# Side-chain swaps in a minibinder against the mouse NOD1 CARD

A leucine near the C-terminal end of the target domain lay beneath both helices of the starting binder, offering a nonpolar side chain for packing and a backbone open to hydrogen bonding. The target was the CARD domain of mouse nucleotide-binding oligomerization domain-containing protein 1 (NOD1), and the binder was an 89-residue minibinder. Binding was never measured, and every structure and outcome described here is a computed prediction.

Target sequence: GCHSHIKLLKINREHLVTNIRNTQCLVDNLLENGYFSAEDAEIVCACPTKPDKVRKILDLVQSKGEEVSEFFLYVLQQLEDAYVDLRLWLSEI

Starting binder sequence: NEIERIIAKITFVTEFIEEDREKIPRLQREIAEVEEAARRYGRSSSGEERRERRQRRRRLVARLALAQHMLRQALELLPELLAELAAAL

Structure prediction before any mutation:
């Protein structure tokens, strides 16, 4: 399509790093759906702070491609509608 | 200039609306097909085959929910952008 889910995550990066409170829920969802391995979850767990955990999750999700990024946006939206915000994407235009 | 930027945003949003309007019914049909397969072949399928179908369905439902959320936002934004354009003219 015309719009990349990877790009949407990149636009939202600072907002997500600042505002996500529960990284374990995100990792659990990615594990349950086969998008993260146990090794991926360990890498996130090893990060010392919540912001670092979020950054690592975002980097891993984006590196795994559009399908994983699309699913991750869905998980974010289920946690809070404000995490998936088209207005932020438009601000870059 | 400001007018060009507003027009670019309108173009982005309308393309998004058009894409999701096609995508949503396609995803609904794919979900219906997975559900029909489960009814038709569910008892004869292995446990692994049933798990794979359930996971595929969950992924399709997730894609549908996200597309609906994004379409809702786009439909809210479009009239705002049109009003901005009108005010800038």
């Amino acid at each position: 399509g015309c719009h990349s889910h990877i790009k949407l995550l990149k636009i939202n990066r600072e907002h997500l790093v600042t505002n996500i409170r529960n990284t374990q829920c995100l990792v659990d969802n990615l594990l349950e759906n086969g998008y993260f391995s146990a090794e991926d979850a360990e890498i996130v767990c090893a990060c010392p702070t919540k912001p670092d955990k979020v950054r690592k999750i975002l980097d891993l999700v984006q590196s795994k491609g559009e399908e994983v990024s699309e699913f991750f946006l869905y998980v974010l939206q289920q946690l809070e509608d404000a995490y998936v915000d088209l207005r932020l994407w438009l601000s870059e235009i | 200039n400001e007018i060009e930027r507003i027009i670019a945003k309108i173009t982005f949003v309308t393309e998004f609306i058009e894409e999701d309007r096609e995508k949503i019914p396609r995803l609904q049909r794919e979900i219906a097909e997975v559900e029909e397969a489960a009814r038709r072949y569910g008892r004869s399928s292995s446990g692994e085959e049933r798990r794979e179908r359930r996971q595929r369905r969950r992924r399709l439902v997730a894609r549908l929910a996200l597309a609906q959320h994004m379409l809702r936002q786009a439909l809210e934004l479009l009239p705002e952008l049109l009003a901005e354009l009108a005010a800038a003219l």

That leucine was target L86. Together with target L90 and I93, it formed a nonpolar patch covered by binder residues that included F12, F16, M70 and L77. Farther along the site, binder A62 and L66 lay against target Y74, while binder R59 reached target N33 and Y35. Salt bridges joined binder K23 and R63 to target E70, and binder E80 to target R87.

Each candidate was built from, and compared with, the working design, meaning the best design up to that point.

## Candidate 1: R59T

Swapping R59 for threonine in the binder's second helix gave a predicted loss in binding. The arginine had hydrogen-bonded to the backbone of target N33 and to target Y35, and had also rested against that tyrosine. Threonine only grazed the two residues. Its short side chain probably could not span the distance that arginine had covered. The starting sequence remained the working design.

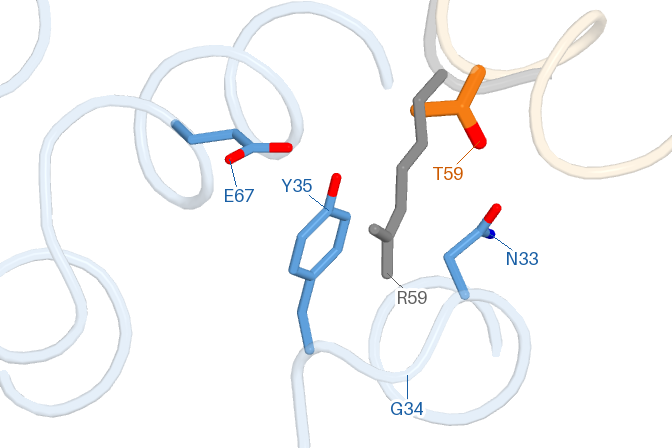
Binder swap R59T, with the old side chain in gray, the new one in orange, and target N33, G34, Y35 and E67 in blue. Only one of the repeated predictions is pictured each time, with dashes for its possible hydrogen bonds; a bond that most other predictions lack is treated as absent in the text.

## Candidate 2: A74I

Predicted affinity decreased with A74I, also in the second helix. Alanine had made marginal contact with target L86, and isoleucine settled against it. On the first helix, however, binder F12 lost target H3 and L86, and both F12 and F16 picked up target S4. The added bulk may have disturbed how the neighboring helix sat, although the contacts did not establish a cause. The swap was dropped.

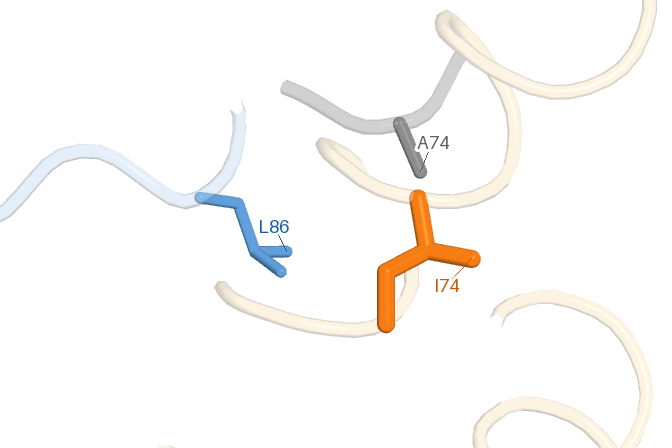
Binder swap A74I beside target L86.

## Candidate 3: L66F

L66F, in the middle of the second helix, slightly improved predicted binding. Phenylalanine kept the leucine's contacts with target E70, L73 and Y74 and extended to target V84, so the broader ring plausibly covered this surface more fully. Binder F12 again lost target H3 and L86, which suggested that those losses alone had not accounted for the A74I result. L66F entered the working design.

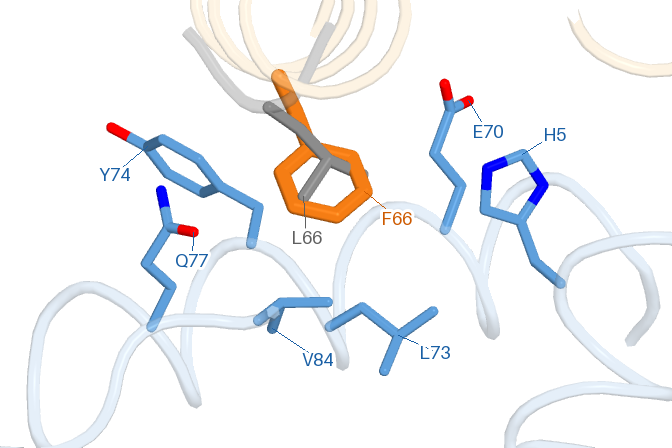
Binder swap L66F among target H5, E70, L73, Y74, Q77 and V84.

## Candidate 4: F16L

Replacing F16 with leucine in the first helix produced a predicted gain. In the working design, the phenylalanine had been lying against target S4 and H5, whereas leucine met target L86. Binder M70 gave up its own contact with that residue. The smaller side chain may have suited the nonpolar patch better than the ring had suited its more polar neighbors. F16L was carried forward.

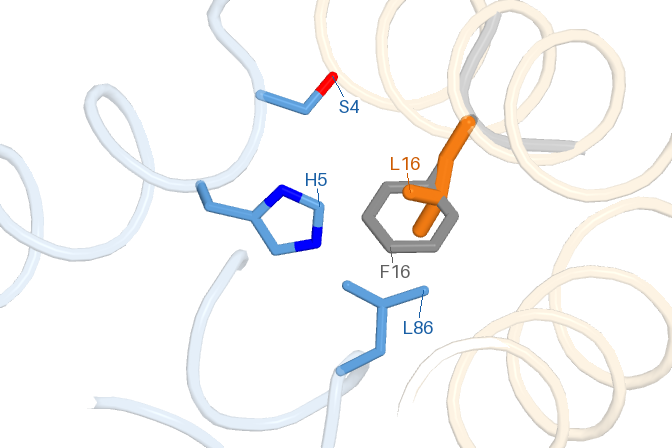
Binder swap F16L with target S4, H5 and L86.

## Candidate 5: R43H

Predicted binding was essentially unchanged by R43H, at the far end of the first helix. Neither arginine nor histidine made lasting contact with the target. Elsewhere, binder R58 gained a salt bridge and a backbone hydrogen bond with target E32, but these brought no evident net benefit. The working design kept R43.

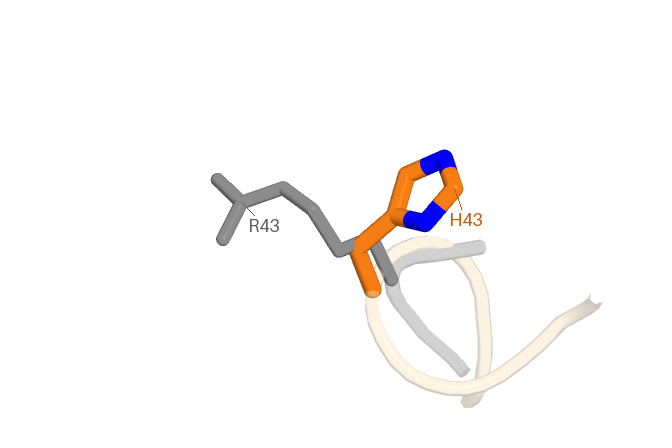
Binder swap R43H, with no target residue near enough to be drawn.

## Candidate 6: R21Q, E49A and R57H

R21Q in the first helix, combined with E49A and R57H in the second, gave a slight predicted gain. None of these positions engaged the target before or after, so the contacts offered no explanation. Replacing three charged residues could have altered the binder's surface charge or helix stability, but no swap could be credited individually. All three were kept.

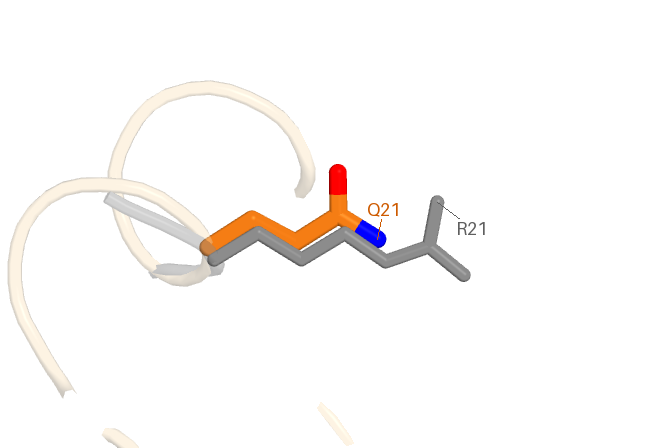
Binder swap R21Q, too far from the target for any of its residues to appear.

## Candidate 7: R43H

R43H was tried again on the updated working design, and predicted affinity stayed about level. The position still lay away from the interface. Binder E19 picked up contacts with target G1 and C2 at the start of the chain, without a noticeable effect. The swap was again set aside.

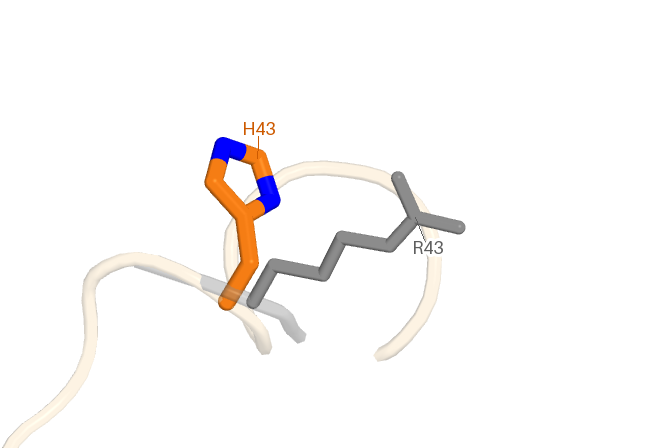
Binder swap R43H in the updated design, with no target residue close by.

## Candidate 8: V13L and Q73V

Pairing V13L in the first helix with Q73V in the second made little difference to predicted binding. Binder V13 had only brushed target L86 and L90, and leucine made firmer contact with L90. Binder Q73 had hydrogen-bonded to the backbone of target V84 and L86. A valine side chain cannot form such bonds, and it lay against target R87 and L90 instead. Added packing may have offset the lost hydrogen bonds, but the swaps were not tested separately. Neither was retained.

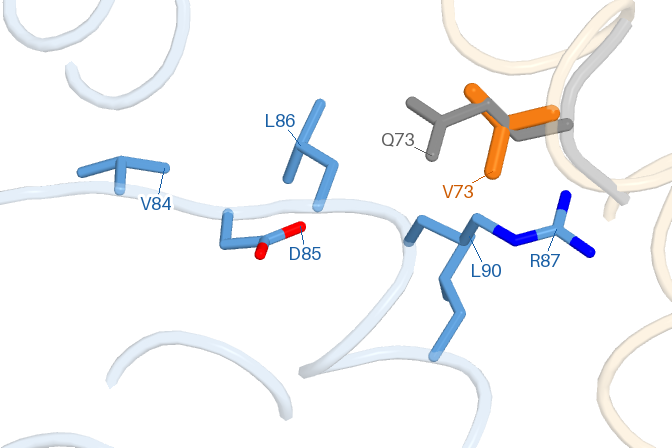
Binder swap Q73V with target V84, D85, L86, R87 and L90.

## Candidate 9: L77F

Predicted affinity increased when L77, in the second helix, became phenylalanine. Both side chains contacted target L86 and R87, so no new partner accounted for the gain. A flat ring can cover more of a leucine and can lie along an arginine side chain, which may have given a closer fit to the same surface. F77 became part of the working design.

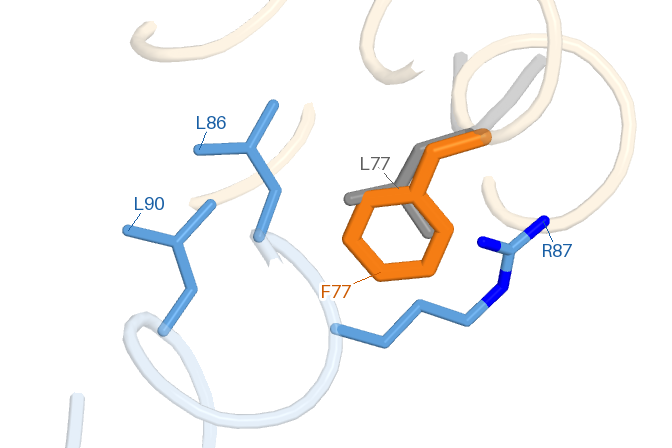
Binder swap L77F next to target L86, R87 and L90.

## Candidate 10: H69N

The second-helix swap H69N left predicted binding about where it was. Histidine had hydrogen-bonded to target Q77 and the backbone of target V84, and had leaned on target Y83. Asparagine scarcely reached Q77 or V84. The histidine's contacts therefore seemed to contribute little overall, perhaps because polar groups must give up bonds to water in order to bond to each other. The swap was not adopted from this candidate.

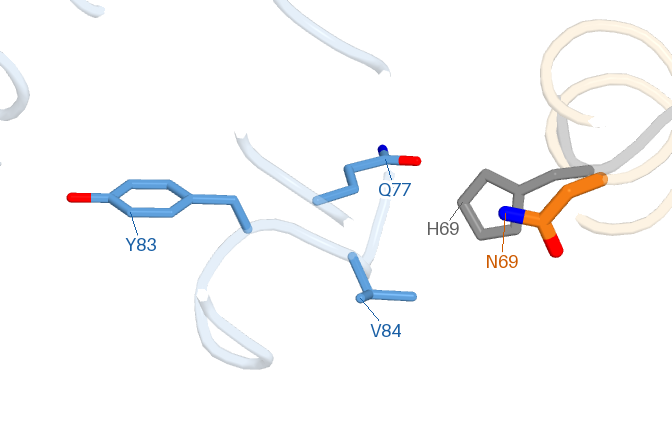
Binder swap H69N with target Q77, Y83 and V84.

## Candidate 11: F77D

Changing F77 to aspartate reduced predicted binding. Aspartate formed a salt bridge with target R87 but gave up the ring's packing against target L86 and R87. Binder F66 also lost contact with target V84. At position 77, the predictions thus preferred phenylalanine to both leucine and aspartate, suggesting that nonpolar coverage mattered more than charge pairing. The working design kept F77.

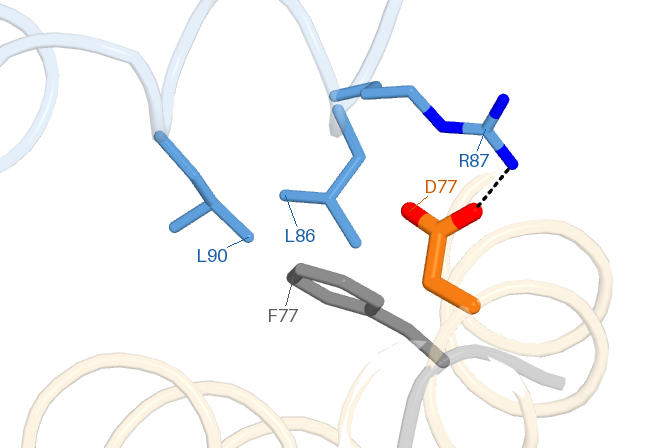
Binder swap F77D next to target L86, R87 and L90.

## Candidate 12: E19N

With E19N in the first helix, there was no clear predicted gain or loss. Glutamate had hydrogen-bonded to target S4 while sitting near the negative charge of target E66. Asparagine removed that like-charge pairing, but it also left S4 and bonded to the backbone of target G1. These changes may have balanced, or each may have been small. E19 stayed.

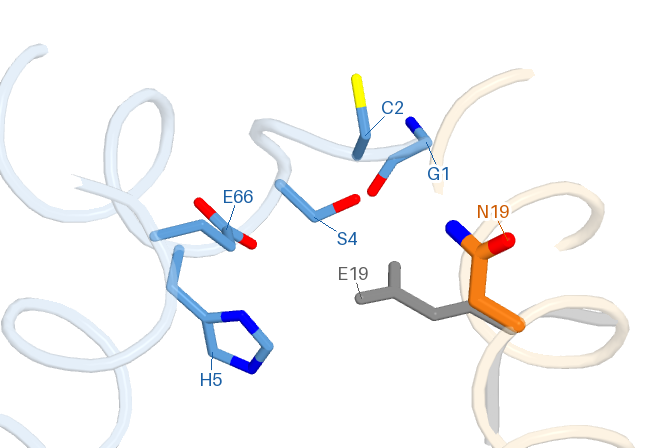
Binder swap E19N with target G1, C2, S4, H5 and E66.

## Candidate 13: A32E and H69N

A32E in the first helix, together with H69N in the second, improved predicted binding. Binder position 32 had no persistent target contact as either alanine or glutamate, and N69 again surrendered the histidine's hydrogen bonds. Binder F66 gained target H5, while both F66 and M70 lost target V84.

Because H69N alone had been neutral on the same working design, the difference pointed to A32E, acting either by itself or with N69. The contacts did not reveal how, though an effect within the binder was possible. Both swaps were carried forward.

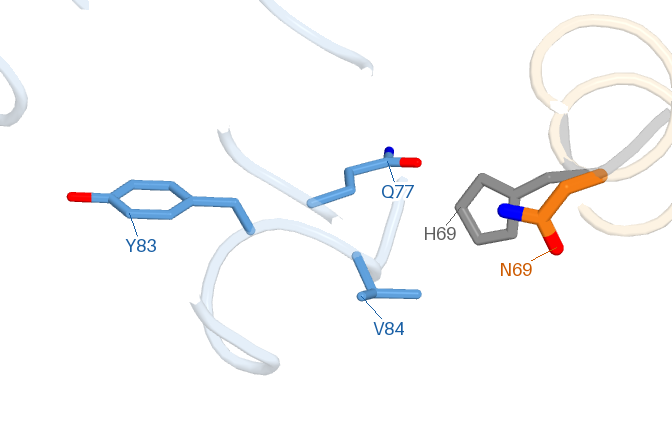
Binder swap H69N, made here alongside A32E, with target Q77, Y83 and V84.

## Candidate 14: R59L, F66K and M70I

Three second-helix swaps, R59L, F66K and M70I, caused a large predicted loss. Beforehand, binder R59 had engaged target N33 and Y35, F66 had been surrounded by target H5, E70, L73, Y74 and Q77, and M70 had touched target L86. Afterward, the binder could not be placed reliably on the target, so no new contacts could be assigned.

Leucine cannot supply arginine's side-chain hydrogen bonds, and lysine would put a charge against target L73 and Y74. Either could have contributed, as could the branched isoleucine, but their shares were unknown. The candidate was discarded.

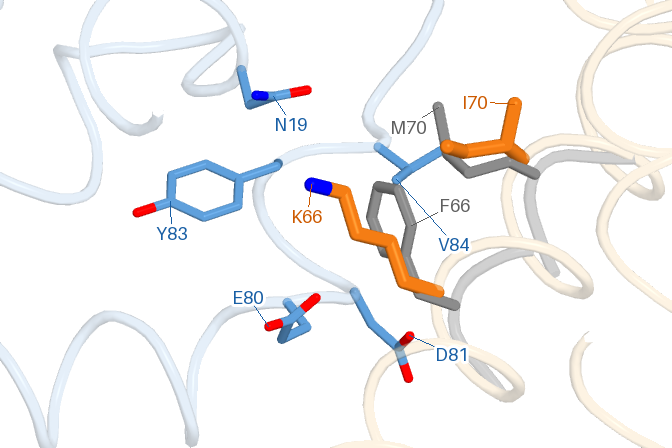
Binder swaps F66K and M70I, with the old binder overlaid on the new pose, near target N19, E80, D81, Y83 and V84.

## Candidate 15: F12K and L16I

Predicted affinity decreased sharply with the first-helix pair F12K and L16I. Binder F12 had covered target S4, K7, L8 and L90. Of these, lysine retained only L90, turning to target H3 and the backbone of target C2. Binder position 16 also moved to H3, leaving target L86. The pair probably weakened the first helix's hold on the nonpolar surface, although the loss could not be divided between them. Neither swap was kept.

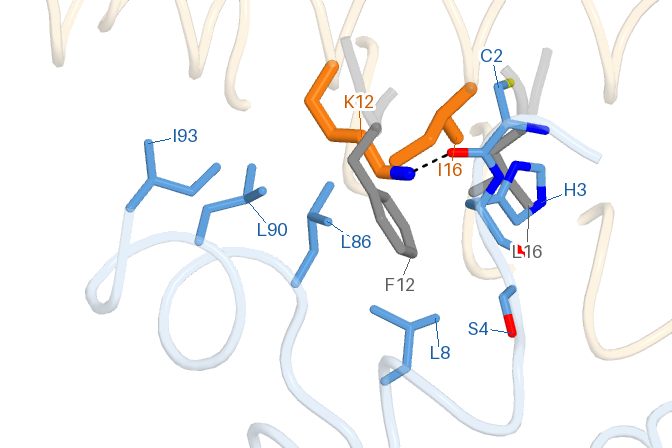
Binder swaps F12K and L16I with target C2, H3, S4, L8, L86, L90 and I93.

## Candidate 16: F12L

The single swap F12L reduced predicted binding. Leucine preserved the contacts with target S4, L8 and L90 but no longer reached target K7. A new salt bridge from binder E15 to that lysine did not make up the difference. Nonpolar character alone therefore seemed insufficient at position 12, where the ring's size and flat shape probably mattered. F12 was retained.

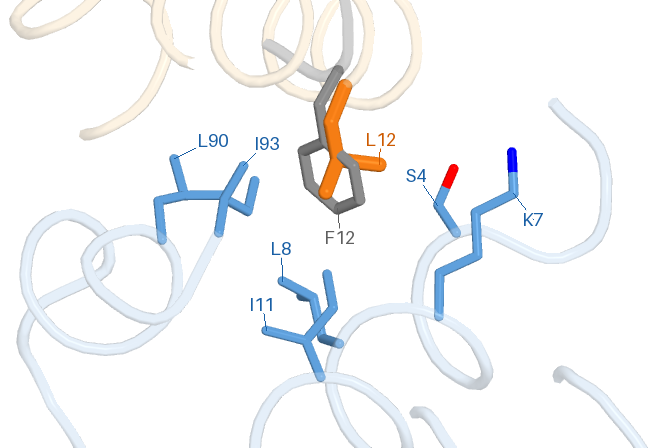
Binder swap F12L with target S4, K7, L8, I11, L90 and I93.

## The resulting design

The best design overall was candidate 13, which showed a large predicted gain over the start and had a confidently modelled interface. It carried F16L, R21Q, A32E, E49A, R57H, L66F, H69N and L77F.

Final binder sequence: NEIERIIAKITFVTELIEEDQEKIPRLQREIEEVEEAARRYGRSSSGEARRERRQRHRRLVARLAFAQNMLRQALEFLPELLAELAAAL

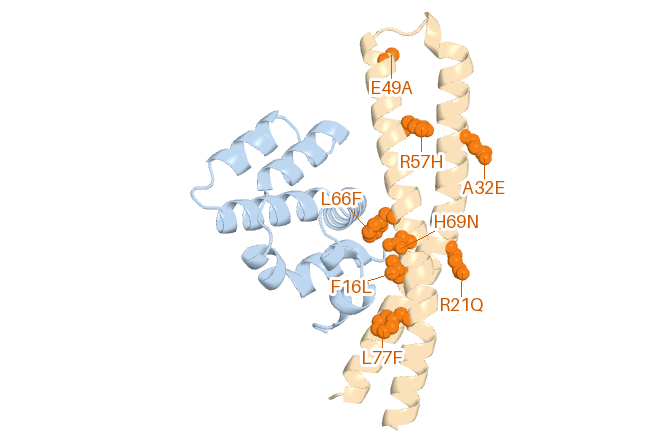
The whole final complex, with the target in pale blue, the binder in pale orange and the side chains that differ from the start as orange spheres.

## What this target wants from a binder

The predictions favored nonpolar side chains sized to each part of the site. Phenylalanine was preferred at binder position 12, over target K7, L8 and L90, and at position 77, beside target R87 and the neighboring leucines. It also had a slight edge at position 66, against target L73 and Y74. Larger was not always better: near target L86, leucine was preferred to phenylalanine at binder position 16, and alanine to isoleucine at position 74.

Around this core, the predictions favored a long hydrogen-bond donor at binder position 59, reaching target N33 and Y35. The final model also retained salt bridges from binder K23 and R63 to target E70 and from binder E80 to target R87, though no swap tested them. Binder positions 19 and 69 tolerated asparagine, and position 73 tolerated valine when accompanied by V13L. Some predicted gains involved positions outside the interface and remained unexplained.

The changes to avoid, according to the predictions, were shortening binder R59 to threonine, shrinking F12 and trading an interface ring for a charge. That trade was isolated only for F77D, but both candidates with large predicted losses also included one.